The target was a DUF218 domain-containing protein from Aliiroseovarius: MTRVAIVLGAAVRPDGSPSPALLRRARAAAGLYGDGKVSKIIASGGVPRAGRSEASVIGEVCKQAGVPTSAIMIEEASSNTLENIKYSKALLPPDAQVVLVTDRYHAFRARLTAREFGLTPECFSPALRPNRIDRIIRGYLREAAAVLLYAMRRAQRFISRQSL

The starting design was an 80-residue minibinder: SKREMEEAHLRTLRTLVGIAEFFIDLIERHLKEVRALIAADGGKDEDDLEERDQLEAIIAFLKEGKAQQEDLIARIEALL

Backbone model:
Amino acid sequence: MTRVAIVLGAAVRPDGSPSPALLRRARAAAGLYGDGKVSKIIASGGVPRAGRSEASVIGEVCKQAGVPTSAIMIEEASSNTLENIKYSKALLPPDAQVVLVTDRYHAFRARLTAREFGLTPECFSPALRPNRIDRIIRGYLREAAAVLLYAMRRAQRFISRQSL
Amino acid sequence: SKREMEEAHLRTLRTLVGIAEFFIDLIERHLKEVRALIAADGGKDEDDLEERDQLEAIIAFLKEGKAQQEDLIARIEALL
Repeated sequence: MTRVAIVLGAAVRPDGSPSPALLRRARAAAGLYGDGKVSKIIASGGVPRAGRSEASVIGEVCKQAGVPTSAIMIEEASSNTLENIKYSKALLPPDAQVVLVTDRYHAFRARLTAREFGLTPECFSPALRPNRIDRIIRGYLREAAAVLLYAMRRAQRFISRQSL
Repeated sequence: SKREMEEAHLRTLRTLVGIAEFFIDLIERHLKEVRALIAADGGKDEDDLEERDQLEAIIAFLKEGKAQQEDLIARIEALL
């Protein structure tokens, strides 16, 4: 059974180095590979900085962590979460089980987007950093707001059809 | 009855608008704090920059959704 990690891109710094979020996500994916929990990694994200796509930087961090190049696929045409998932799906082997690697505060939206493309992935997130408890709390607040947005949109569509 | 159904819909929409107002206010307060952190360190913490962008996007989407639901409320009220 093939399990594939799709690593959702994050910012590359102006000097071409990974942002803290990108580094955490890439290292988390490399850890999944090293633990035998995935057999391939799709590095996804095409926004270039200093001539380096988000995907290429993820791939480099994974290689430095010991992931062989043969296990890393690069998806660098995407420019947003929807495209990250759409284009990465095209690289999946048949019947692959997908693990989305992104920060926990993004996981709900990423999973919701993946369902639009017929994927039912699990999510794996880098460990929360306890020394920034305020940032952790804000992340869960964002997730609650995203659920509210989803509920509001469903109510709008349903009630508009029934009333108007 | 149709009137009872429309009144139930109005209650639902008004509740969601109220919850959205609560979240907008709360998130705007957090955004103010994040902006202060960014200003204090000259934008060196890229996690704070990403946090700001995400909070701004959520506020915009909530305000848009609230406005759409307020418009729907007004349309349903006009039918009653």

The binder's two helices lay along a mostly helical site. At one end the target presented a cluster of arginines, including R132, R135, R138 and R142. From there a largely hydrophobic strip ran through L141, A145, L148, L149, M152 and I159 to the target's terminal S163 and L164. All structures and outcomes here are computed predictions, and none has been tested experimentally.

The first design, L55->R in helix 2, was predicted to weaken binding. The leucine had rested against target R142, and the mutant could not be placed reliably. A positive charge so close to the target's arginines was probably repelled, so the starting design remained the parent sequence.

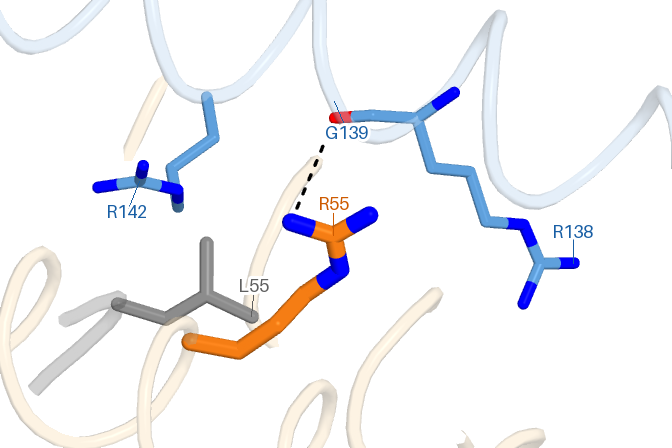
L55->R near target R138, G139 and R142, with the old side chain gray, the new one orange and target residues blue. The close-ups each come from a single predicted structure, whose polar contacts are dashed; some don't hold up in repeat predictions, and the text doesn't count them.

With L62->I, predicted affinity was much higher. Leucine had touched target L148 and L149, whereas isoleucine touched A145 and L148. Binder I58 also reached target A145, and binder H30 gained a hydrogen bond to target R138. Isoleucine is similarly hydrophobic but branches nearer the backbone, which may have seated helix 2 better against the small alanine. This became the parent sequence.

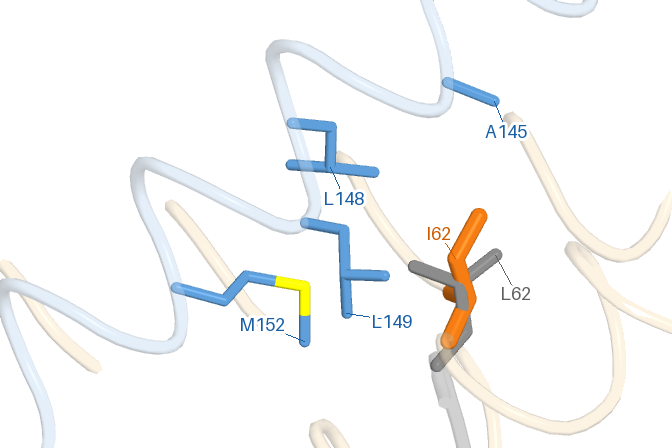
L62->I beside target A145, L148, L149 and M152.

E6->R, early in helix 1, had a strongly negative predicted effect. Both residues hydrogen-bonded to target S163, the arginine through that serine's backbone. Binder M5 and L79 picked up contacts at the target's tail, while the distant bond from binder H30 to target R138 disappeared. These changes did not readily explain so large a drop.

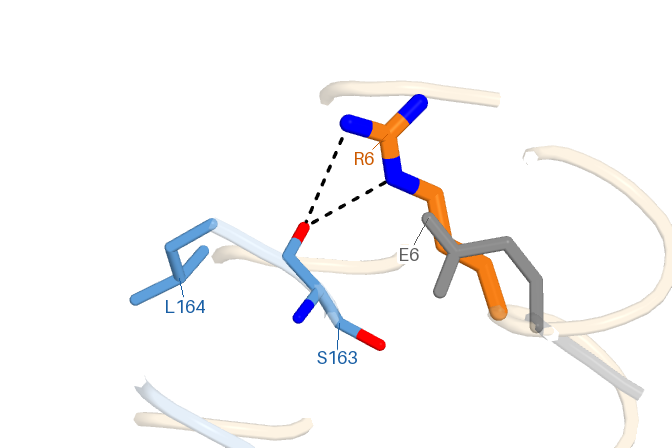
E6->R with target S163 and L164.

D48->G was predicted to weaken binding severely. The aspartate, near the start of helix 2, had formed salt bridges with target R132 and R135, and without it no dependable binding mode emerged. Losing that charge pairing was the likely cause, though glycine may also have loosened the helix.

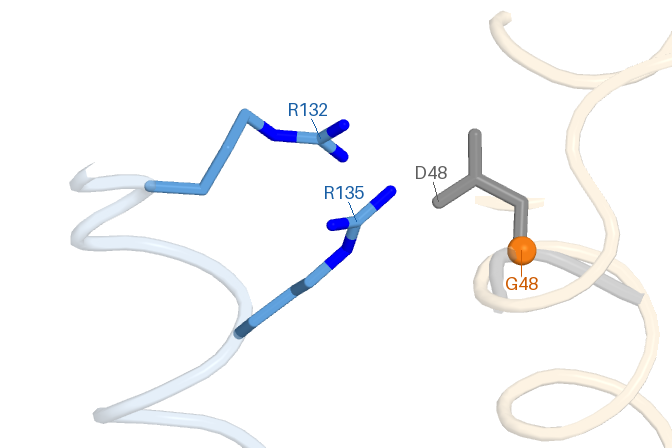
D48->G, superposed on the parent's pose, with target R132 and R135.

L16->F left predicted affinity about level. In the middle of helix 1, leucine had contacted only target M152, and the larger ring added L148, A151 and A155. Covering more hydrophobic surface brought no evident benefit, and the mutation was not kept.

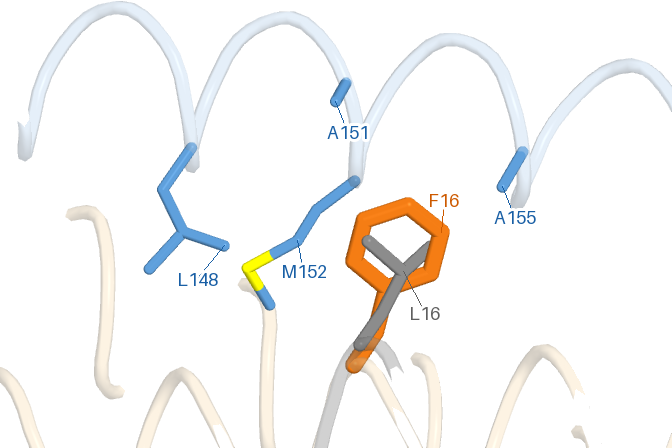
L16->F facing target L148, A151, M152 and A155.

Combining E51->D with I62->K gave a much lower predicted affinity. Binder E51 had paired with target R138 and R142, and I62 had sat on target A145 and L148. The mutant's position on the target was uncertain. The shorter acid may have fallen short of the arginines, and lysine would have put a charge on a nonpolar patch, but the two effects could not be separated.

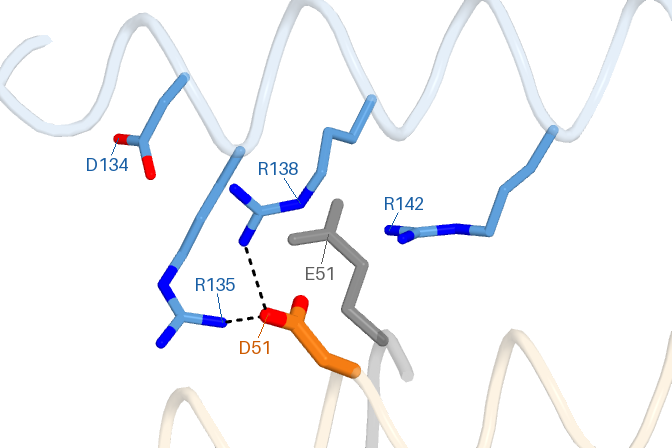
E51->D among target D134, R135, R138 and R142.

The predicted effect of D47->E was neutral. Either acid lay against target P20 and R135 and formed salt bridges with target R24 and R135. This position apparently had room for an extra methylene with the charge preserved. The parent sequence retained D47.

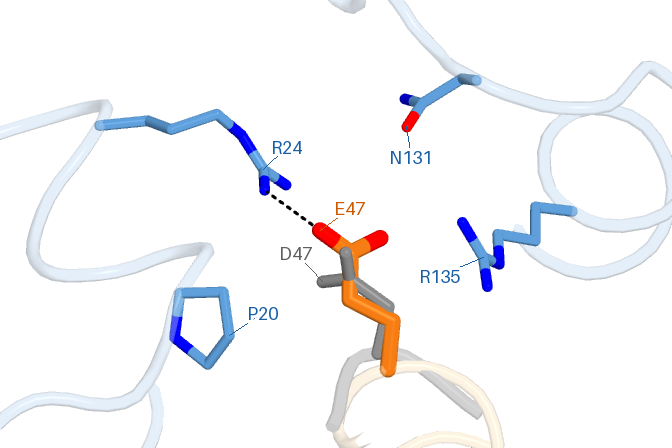
D47->E near target P20, R24, N131 and R135.

E6->R together with F61->E was predicted to strengthen binding. Binder R6 again bonded to the backbone of target S163. In helix 2, E61 kept the phenylalanine's contact with target L149 and added a salt bridge to R153, while binder I58 reached target A146. Since E6->R alone had fared badly on the same parent, F61->E appeared responsible for the gain, at least alongside R6. Glutamate plausibly suited the edge of the strip, with its carbon stem on the leucine and its charge by the arginine. Both mutations entered the parent sequence.

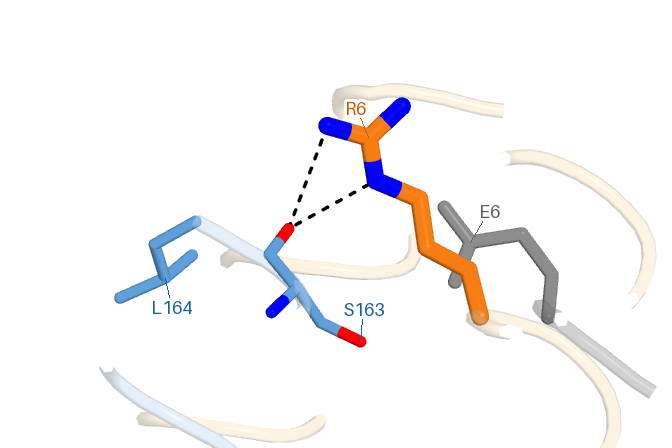
E6->R in the double mutant, beside target S163 and L164.

Predicted affinity fell sharply with L16->R plus D48->S. Binder L16 had lain on target M152, D48 had bridged target R132 and R135, and the mutant gave no trustworthy complex. The result echoed the earlier loss of D48, although an arginine on the hydrophobic strip could also have contributed.

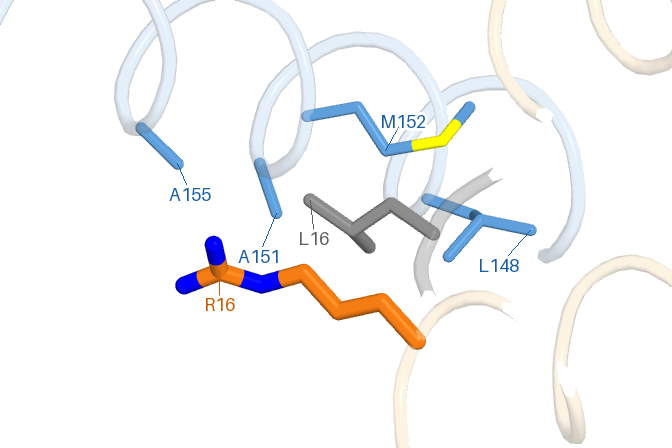
L16->R facing target L148, A151, M152 and A155.

L16->F, repeated on the updated parent sequence, again made no appreciable difference to predicted binding. The ring extended the contact from target M152 to L148, A151 and A155 as before, while binder E50 lost a hydrogen bond to the backbone of target A21. Leucine stayed.

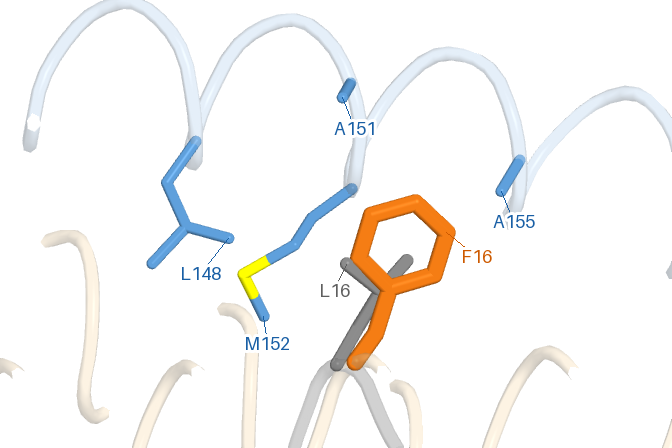
L16->F on the updated parent, with target L148, A151, M152 and A155.

A design carrying E64->Q and G65->M was predicted to bind about as well as its parent. Position 64 made no lasting target contact with either side chain. G65 had only grazed target M152, whereas methionine lay across L149, M152, R153 and Q156. That gain may have been offset as binder I62 left target A145 and binder E50 lost its bond to target A21. Neither mutation was carried forward.

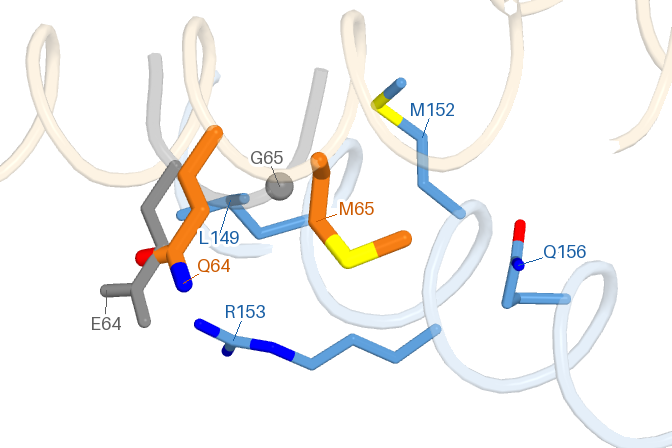
G65->M and E64->Q with target L149, M152, R153 and Q156.

R75->M, late in helix 2, was neutral for predicted affinity and was not adopted. Both side chains leaned on target L164, suggesting that this contact used the arginine's hydrocarbon portion and did not need its charge. A salt bridge gained between binder D47 and target R129 brought no net advantage.

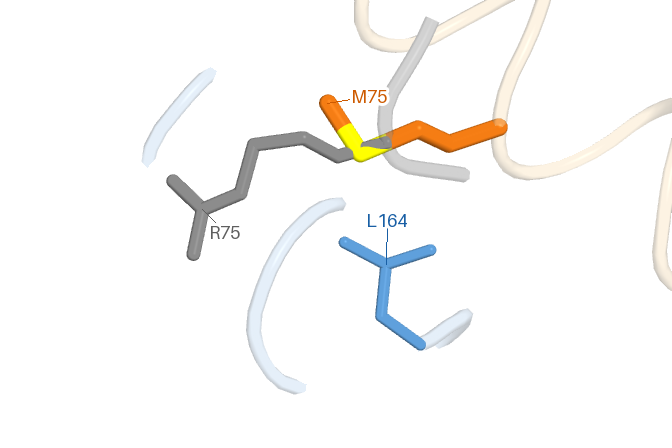
R75->M next to target L164.

For E50->D with I58->W, the predicted effect was large and negative. The shortened residue 50 lost its backbone bond to target A21 and only brushed that region. Binder I58 had fitted against target A145 and A146, but tryptophan contacted R142, A146 and L149, and binder I27 and I62 lost target L141 and A145 respectively. The bulky ring may have wedged the surfaces apart, though neither mutation was tried alone.

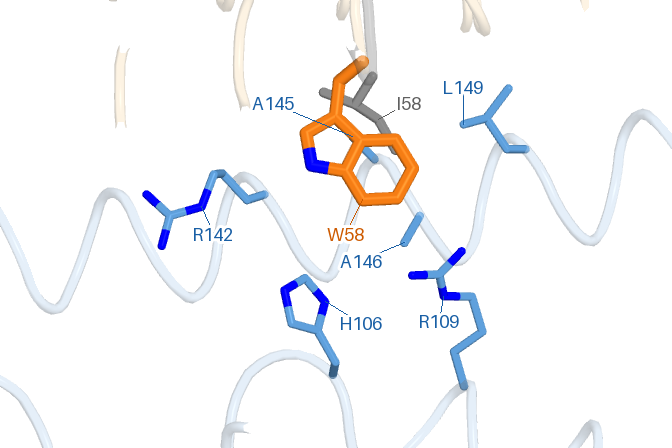
I58->W with target H106, R109, R142, A145, A146 and L149.

L13->K and D47->T together were predicted to weaken binding greatly. Lysine kept the leucine's contact with target I159 and added a hydrogen bond to the backbone of A155, but binder R6 came away from target S163. Threonine still touched target R135, yet lacked the aspartate's salt bridge to it and its contact with target P20. Either the added charge on the strip or the missing acid could have been responsible.

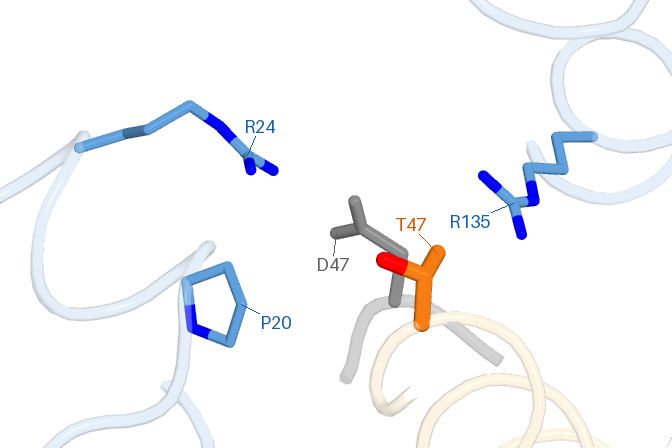
D47->T near target P20, R24 and R135.

Pairing I27->F with Q69->H left predicted affinity essentially unchanged. Binder residue 27 spread from target L141 onto R142 and A145, and residue 69 traded a hydrogen bond with the backbone of target M152 for one with Q156. Meanwhile binder F23 and L26 lost target L141, and H30 lost its bond to target R138. Gains and losses seemed to cancel, and the parent sequence stood.

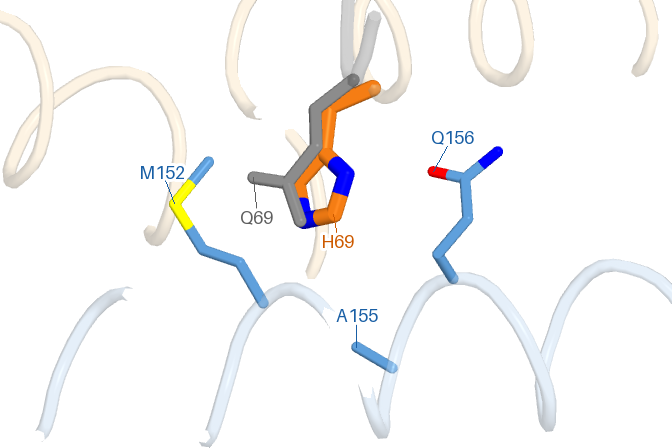
Q69->H beside target M152, A155 and Q156.

R6->H was predicted neither to strengthen nor to weaken binding, and was not kept. Histidine still touched target S163 but lacked the arginine's bond to its backbone, and binder L79 left target L164. Those contacts therefore looked dispensable in this background.

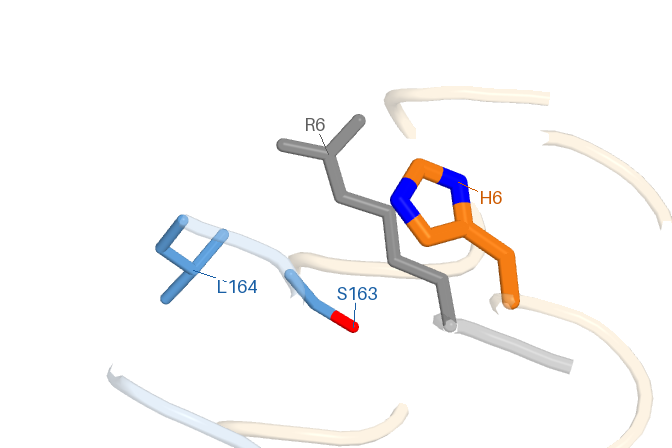
R6->H with target S163 and L164.

The best design overall carried L62->I, E6->R and F61->E, and its predicted affinity was much higher than that of the start: SKREMREAHLRTLRTLVGIAEFFIDLIERHLKEVRALIAADGGKDEDDLEERDQLEAIIAEIKEGKAQQEDLIARIEALL

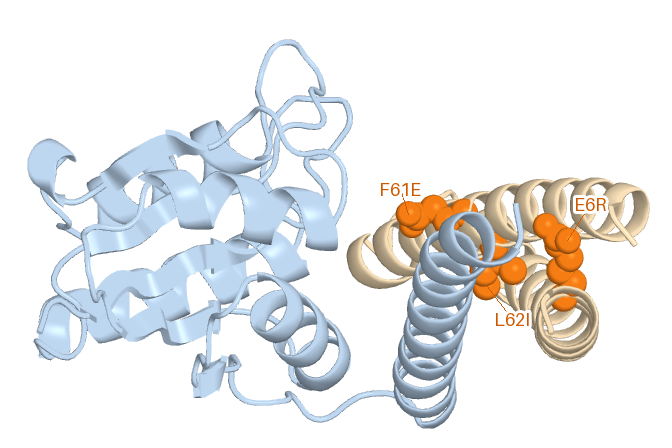
The final complex, with the target pale blue, the binder pale orange and the side chains changed by E6->R, F61->E and L62->I as orange spheres.

The predictions favored a binder that met the target's arginines with acids and its hydrophobic strip with well-fitted nonpolar side chains. On the binder, that meant keeping D48 above all, with E51 nearby, either D or E at 47, and E61 to reach target R153. Along the strip, isoleucine was strongly preferred to leucine at 62, supported by binder L13, L16, F23, I27 and I58. Larger residues at 16, 27 and 65 added contacts without a predicted gain, and 75 accepted methionine. Position 6 depended on context, since arginine was harmful alone but either it or histidine served alongside E61. The predictions argued against removing the acid at 48 or placing arginine at 55. On the less certain evidence of paired mutations, they also disfavored positive charges at 13, 16 and 62, tryptophan at 58, threonine at 47, and shorter acids at 50 and 51.